# Side-chain replacements in a nanobody against pseudo histidine-containing phosphotransfer protein 2

The target is pseudo histidine-containing phosphotransfer protein 2 from Magnoliopsida.

Target sequence: MEYSNLRRQIIFMKKNLFDQGYLDEQFNQLEELQDESSPNFVEEVAALFFKDSSRLLTNIEQAIDKYPQDFYRLDSLVQQLKGSGSSIGALRMKNECSVFKVNCNDRNLEGCRRSLQKMKREHATLKQKLESYFQLLRQVGPRDYAVSSRK

Starting nanobody, numbered sequentially along the chain: AVQLQASGGGFVQPGGSLRLSCAASGFTPIILLMGWFRQAPGKEREFVSAIQLRRGTTYYADSVKGRFTISRDNSKNTVYLQMNSLRAEDTATYYCAAGNLVWSTRLEDYDYWGQGTQVTVSS

Co-folded model of the target and the binder:
Amino acid sequence: MEYSNLRRQIIFMKKNLFDQGYLDEQFNQLEELQDESSPNFVEEVAALFFKDSSRLLTNIEQAIDKYPQDFYRLDSLVQQLKGSGSSIGALRMKNECSVFKVNCNDRNLEGCRRSLQKMKREHATLKQKLESYFQLLRQVGPRDYAVSSRK
Amino acid sequence: AVQLQASGGGFVQPGGSLRLSCAASGFTPIILLMGWFRQAPGKEREFVSAIQLRRGTTYYADSVKGRFTISRDNSKNTVYLQMNSLRAEDTATYYCAAGNLVWSTRLEDYDYWGQGTQVTVSS
Repeated sequence: MEYSNLRRQIIFMKKNLFDQGYLDEQFNQLEELQDESSPNFVEEVAALFFKDSSRLLTNIEQAIDKYPQDFYRLDSLVQQLKGSGSSIGALRMKNECSVFKVNCNDRNLEGCRRSLQKMKREHATLKQKLESYFQLLRQVGPRDYAVSSRK
Repeated sequence: AVQLQASGGGFVQPGGSLRLSCAASGFTPIILLMGWFRQAPGKEREFVSAIQLRRGTTYYADSVKGRFTISRDNSKNTVYLQMNSLRAEDTATYYCAAGNLVWSTRLEDYDYWGQGTQVTVSS
């Protein structure tokens, strides 16, 4: 694949991620922090987010099953997930965490269950899209992708 | 879990100085921003200052610009707030906070909070 075509694909893919609401401006700000001393910084942040969010989603699911009336516990866990999503700019995930929190405040267990399923789908979709984006970035080199992705 | 310990508060005369410290311990996936909020009795908690931990960029509320300086110790995960030219209106409980965003002044964007340290400015 030609270098100029890769750069166009990267720019277009990133534009789509923002236009479709998968990412917010935090992601751009993370890319601006990446430098020669940490050439994979954004990818490392993303990896930590997916590890942490997978654990939290499992914990929320277990809490709904074991303690379905403990909305304080559910709210606490989803707040942690929302904070983790904020670190990468995972906008769809953060928005669904907010919906989950509203359902907790309303003591609406069925709403919490529906929101959990949406969070799991958004998590899986974002993971696939970011893996594709990072694969393209690796083909042009870590330093170069930071420059091209600013556009 | 991340633990934040704030210290350095006290009593001081108007025009005096204090230096607050906030030490972070434990582990979190990422902390990018550390800062200070304050709350006077009967008032809402308000932003004071923050430092972006990767680049060292500093931010200040307008009410403290030129009087307060935030800094960090890279080797100890500690931030400092040097407060000069203190006024009675600076009297408050000062809270250290940390978050995952690159930049924010909103309380809800900070995920970790210290217990607070009292600063009292009176003659």

Every structure and outcome described here is computed, and none is measured.

1. What does P29A+Q52N do to the starting design? It ranks lower, so the start remains the running best. Binder Pro29 in CDR1 grazes target Asp52, and binder Gln52 in CDR2 rests against target Leu33. The shorter asparagine might miss that leucine, but the variant cannot be placed reliably.

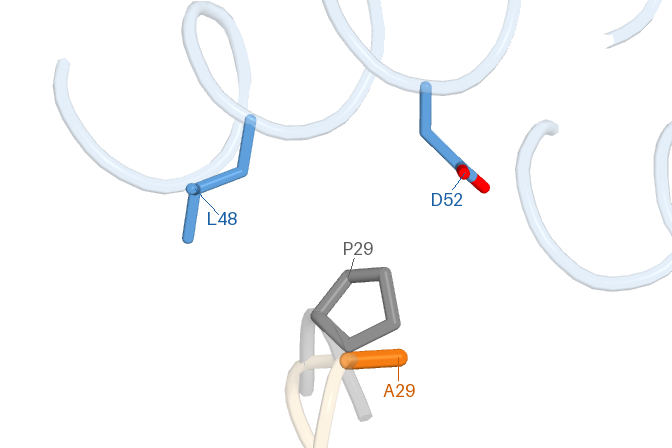
P29A is overlaid on the earlier pose near target Leu48 and Asp52, with the old side chain gray, the new one orange and target residues blue. Only one of the repeated predictions is pictured each time, with dashes for its possible hydrogen bonds; only those that persist from model to model count as bonds in the text.

2. How does P29Y+Q52M fare at the same positions? Predicted binding is weaker. Tyrosine adds bulk near target Asp52, and methionine removes an amide beside target Leu33. Without a dependable pose or separate tests, neither can be singled out.

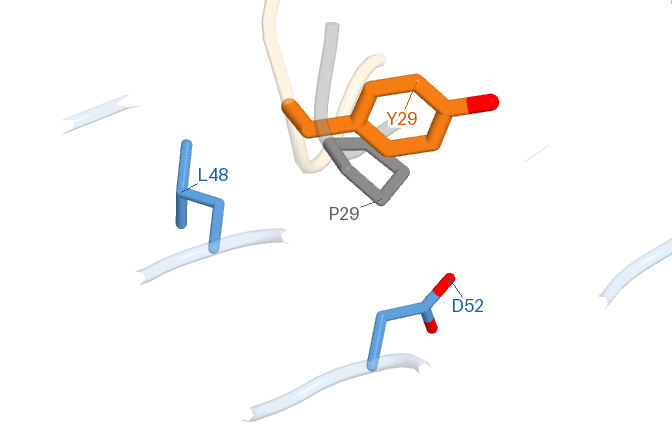
P29Y is overlaid on the earlier pose beside target Leu48 and Asp52.

3. What happens with P29S alone? The ranking is essentially unchanged, and the running best stays. Serine brushes target Asp52 just as proline does, suggesting that the proline ring contributes little here.

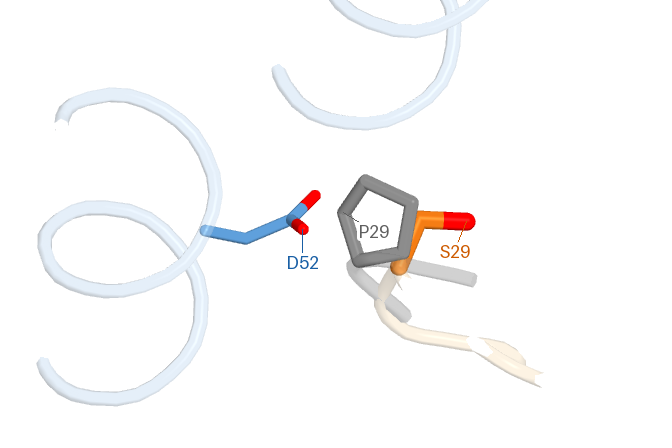
P29S appears near target Asp52, with the old binder overlaid on the new pose.

4. Where does P29A+W103S rank? It ranks higher and becomes the running best, carrying both replacements forward. Binder Ala29 loses the faint contact with target Asp52. In CDR3, Ser103 grazes target Gln29, whereas Trp103 has no consistent partner. These small shifts do not explain the gain, and neither replacement is isolated.

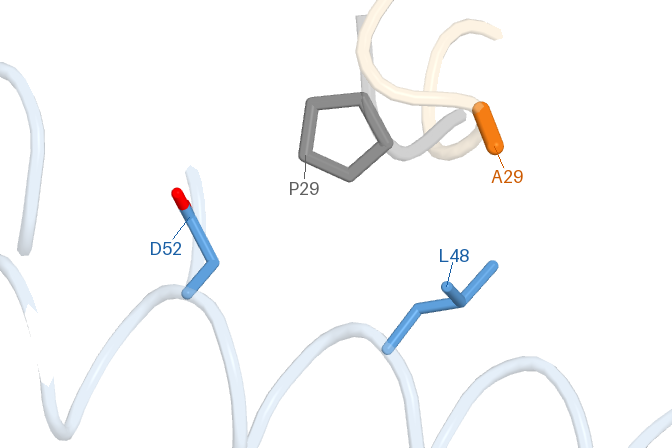
P29A is shown with target Leu48 and Asp52.

5. How does the complex respond to L101V? The replacement is predicted to destabilize it. Leu101 in the binder's CDR3 lies against target Ser86, while valine meets target Gln26 instead. The shorter side chain may be unable to reach the serine.

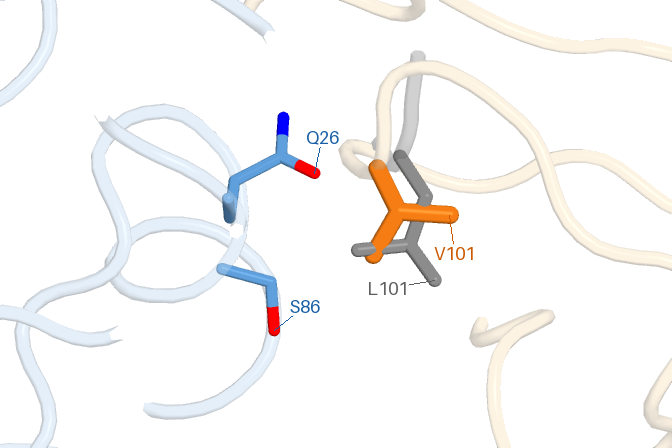
L101V is shown with target Gln26 and Ser86.

6. What follows from A29W+V102Q? Predicted binding is much weaker, with no trustworthy pose. Binder Val102 in CDR3 nestles among target Gln26, Gln29 and Leu33, and its backbone hydrogen-bonds to that Gln26. A longer, polar glutamine may fit poorly there, although the bulky tryptophan replacing binder Ala29, which has no regular contact, could also matter.

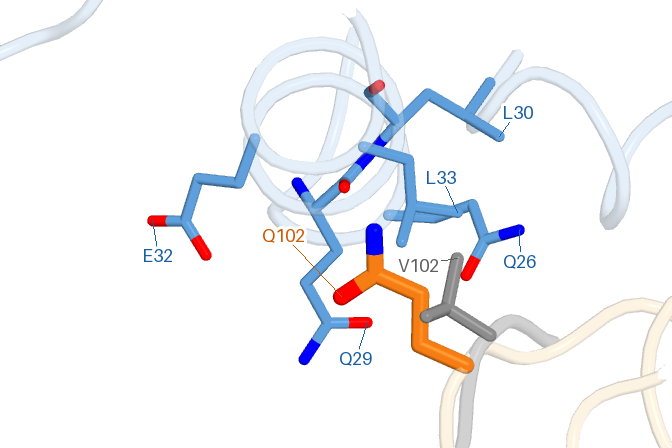
V102Q is overlaid on the earlier pose among target Gln26, Gln29 and Leu33.

7. What is the effect of N100E+V102E? The variant ranks far lower and cannot be positioned with confidence. Binder Asn100 sits against target Ser86 and Ser87 and, like binder Val102, makes a backbone hydrogen bond to target Gln26. Burying two negative charges against these uncharged residues is probably costly.

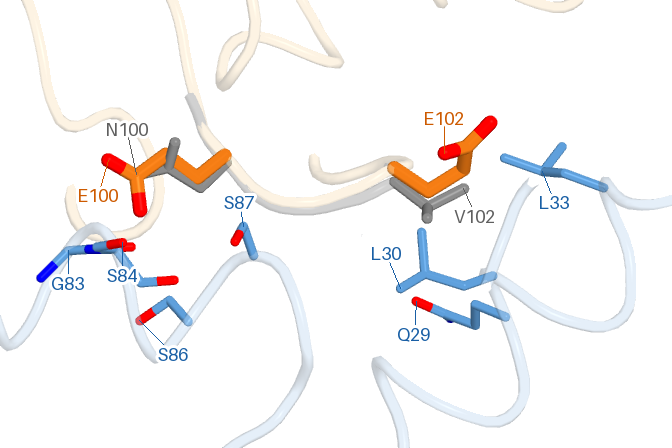
N100E+V102E is overlaid on the earlier pose near target Gln29, Leu33, Ser86 and Ser87.

8. How does I30S+R54V compare with the running best? It ranks lower. In CDR1, Ile30 contacts target Leu48, whereas serine only skims target Ser87. In CDR2, valine keeps Arg54's contacts with target Leu33 and Phe41 but loses its hydrogen bond to target Ser38. Either loss could contribute.

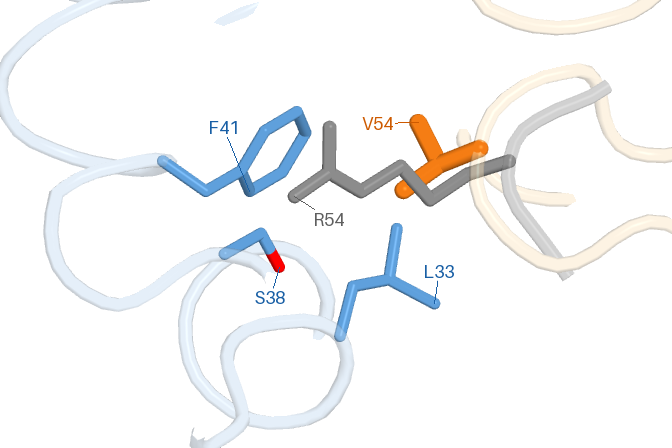
R54V is shown with target Leu33, Ser38 and Phe41.

9. What does R54Y+L107P do? The pair is predicted to destabilize the complex. Binder Tyr54 retains target Phe41 but gives up Leu33 and Ser38, and neighboring binder Arg55 loses its hydrogen bond to the backbone of target Glu32. Position 107 in CDR3 has no lasting target contact before or after, so any effect of the proline is probably indirect.

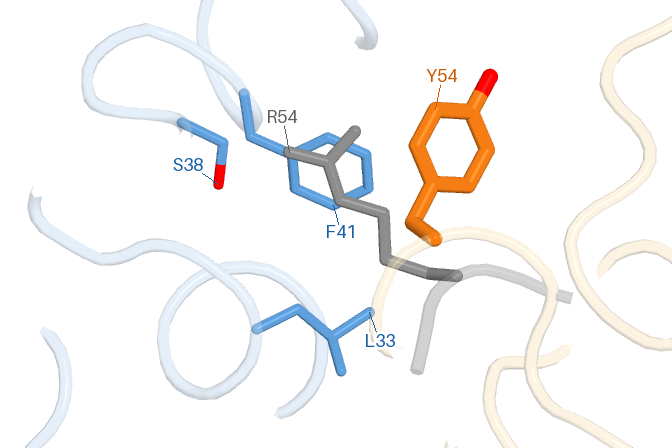
R54Y appears beside target Leu33, Ser38 and Phe41.

10. How does R54L+R55M fare? Predicted binding is far weaker, and the pose is uncertain. Binder Arg55 leans on target Leu33, hydrogen-bonds to the backbone of target Glu32 and Leu33, and forms a salt bridge with target Asp35. The nonpolar replacements can supply neither those polar links nor binder Arg54's bond to target Ser38, which plausibly explains the drop.

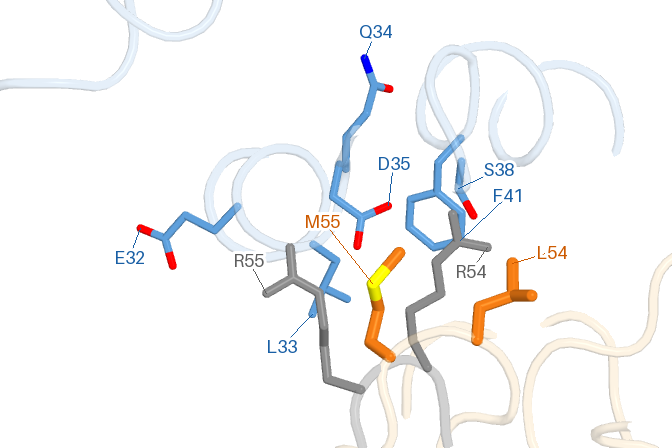
R54L+R55M is shown with target Glu32, Leu33, Asp35, Ser38 and Phe41.

11. Where does L101Y+V102M land? It ranks much lower, without a reliable placement. Binder Leu101 normally meets target Ser86, and binder Val102 fits against target Gln26, Gln29 and Leu33. Both replacements are larger, so crowding is a reasonable guess.

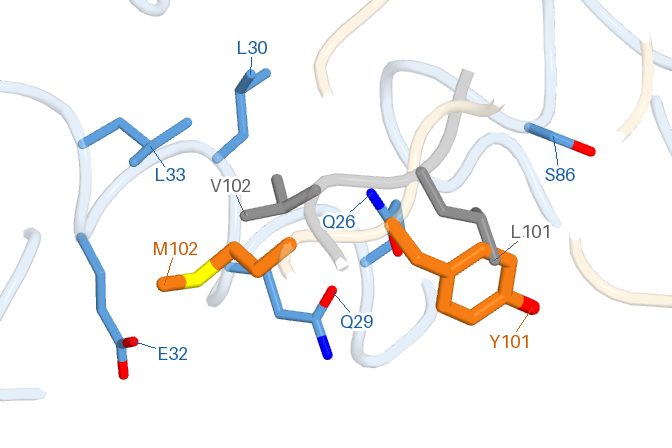
L101Y+V102M appears among target Gln26, Gln29, Leu33 and Ser86.

12. What comes of V102S on its own? It is predicted to destabilize the complex greatly, and no convincing pose emerges. Serine could in principle keep the backbone bond to target Gln26, but it lacks the methyl groups that valine presents to target Gln29 and Leu33. This suggests that the nonpolar side chain itself matters.

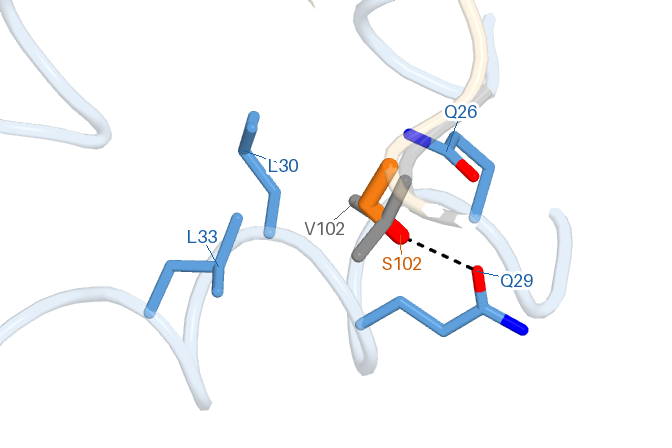
V102S is shown with target Gln26, Gln29, Leu30 and Leu33.

13. How does R55L alone affect the design? Predicted binding is much weaker, and the binder's placement becomes doubtful. Leucine offers hydrocarbon to target Leu33, but cannot reproduce arginine's salt bridge to target Asp35 or its hydrogen bonds to the target backbone. Those polar links therefore seem important.

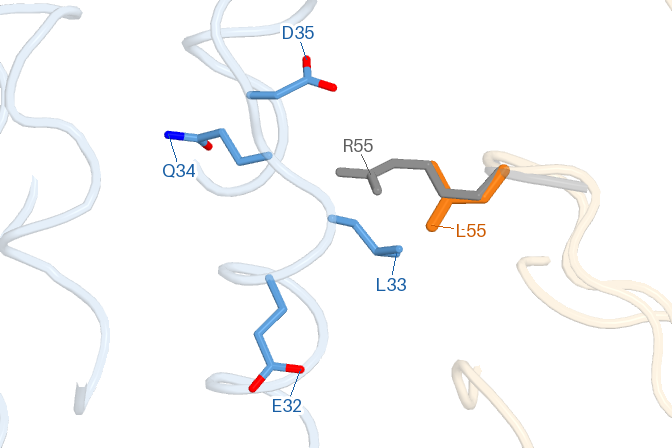
R55L is overlaid on the earlier pose beside target Glu32, Leu33, Gln34 and Asp35.

14. What about R54M? This variant ranks lower. Methionine preserves the contacts with target Leu33 and Phe41 while losing the hydrogen bond to target Ser38. With no other replacement present, the result points to a role for arginine's polar tip.

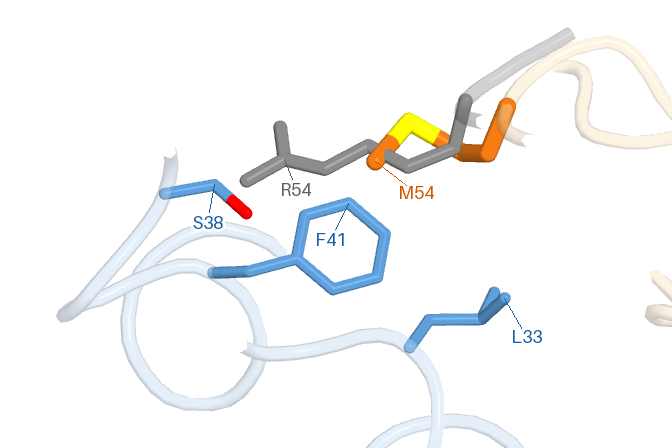
R54M is drawn with target Leu33, Ser38 and Phe41.

15. What does R54T bring? It is predicted to destabilize the complex. Threonine reaches target Phe41 but neither Leu33 nor Ser38. Binder Gln52 also parts from target Leu33, and binder Arg55 loses its bond to the backbone of target Glu32, so Arg54 may help position the surrounding loop.

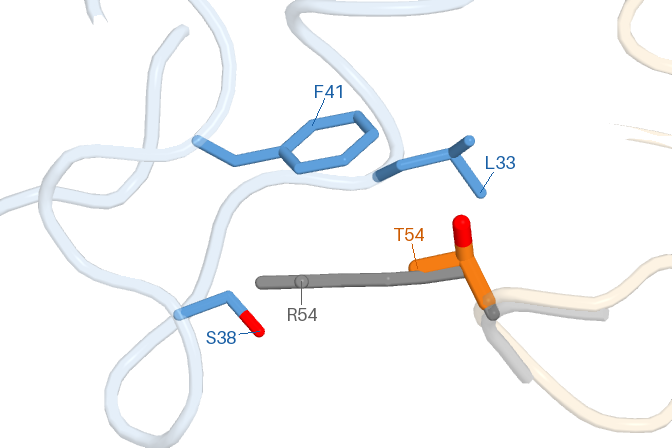
R54T appears near target Leu33, Ser38 and Phe41.

16. How does L32K+N100Y compare? It ranks far lower, with no credible pose. Leu32 in the binder's CDR1 only just reaches target Gln26, Leu30 and Phe41, and lysine would bring charge to this largely nonpolar patch. Tyrosine may also be too large where binder Asn100 meets target Ser86 and Ser87. The trial cannot separate these possibilities.

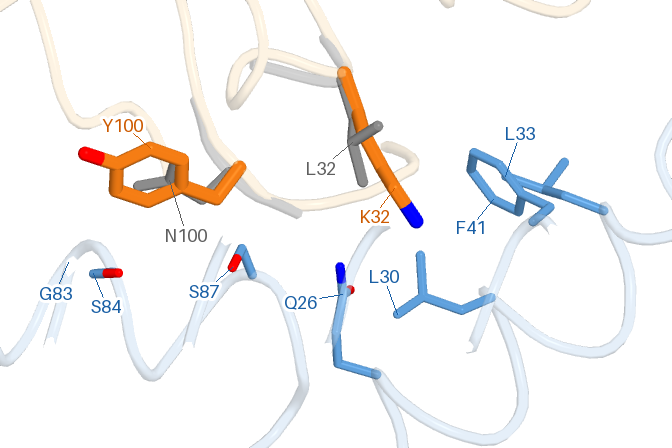
L32K+N100Y is overlaid on the earlier pose near target Gln26, Leu30, Phe41 and Ser87.

17. What is the result of L32F? Predicted binding is much stronger, and this variant becomes the running best. Where leucine makes only glancing contacts, binder Phe32 settles against target Leu30, Leu33 and Phe41. The larger aromatic side chain appears to fill a hydrophobic space that leucine leaves partly empty.

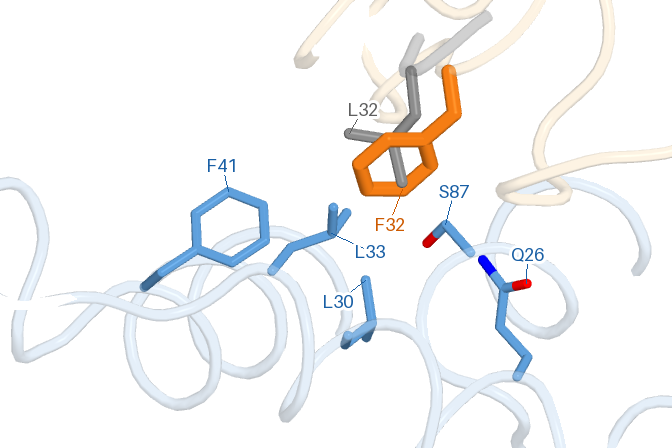
L32F is shown among target Gln26, Leu30, Leu33 and Phe41.

18. How does A29F+Q52N fare against this running best? It ranks far lower. Binder Ala29 now rests against target Ser84, and phenylalanine trades that for a faint contact with target Asp52. Binder position 52 grazes target Leu33 either way. Binder Phe32 gains contact with target Val45, and binder Asn100 gains a hydrogen bond to the backbone of target Gly83, so the contacts do not readily explain so large a drop.

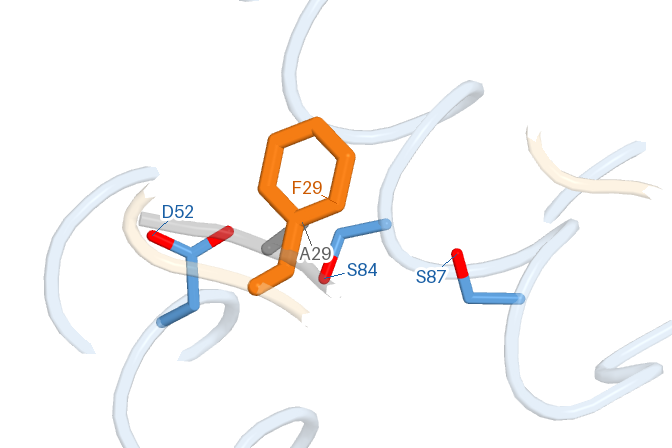
A29F is shown with target Asp52, Ser84 and Ser87.

The best design overall comes from trial 17 and carries P29A+L32F+W103S. It ranks far higher than the start, and its interface is predicted with moderate confidence.

Final sequence: AVQLQASGGGFVQPGGSLRLSCAASGFTAIIFLMGWFRQAPGKEREFVSAIQLRRGTTYYADSVKGRFTISRDNSKNTVYLQMNSLRAEDTATYYCAAGNLVSSTRLEDYDYWGQGTQVTVSS

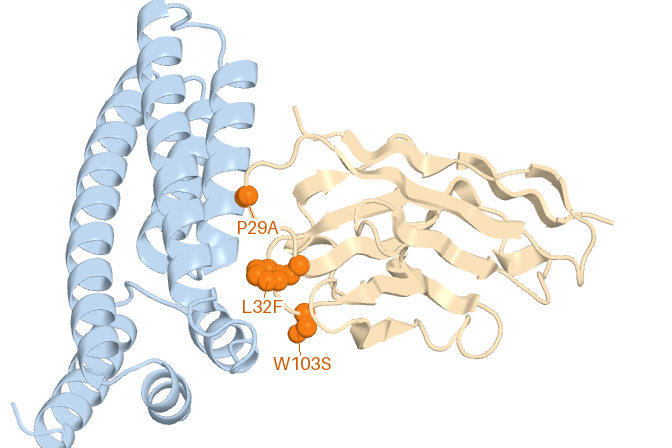
The whole final complex shows the target in pale blue and the binder in pale orange, with side chains that differ from the start as orange spheres.

Against this target, the predictions favor a binder that covers the hydrophobic patch of target Leu30, Leu33 and Phe41 and makes polar links around it. Phenylalanine at binder position 32 is the clearest gain. Arginine is favored at binder positions 54 and 55, where it combines nonpolar contact with bonds to target Ser38, Asp35 and the backbone of Leu33. In CDR3, compact, nonpolar Val102 suits the helix bearing target Gln26 and Gln29, and leucine is preferred to valine at binder position 101.

Evidence from paired replacements is less certain, but it supports keeping binder Ile30 against target Val45 and Leu48, binder Asn100 beside target Ser86 and Ser87, glutamine at binder position 52, and a small residue at binder position 29. The predictions argue against removing either arginine, putting a polar or longer side chain at binder position 102, or bringing charge to binder positions 32 and 100.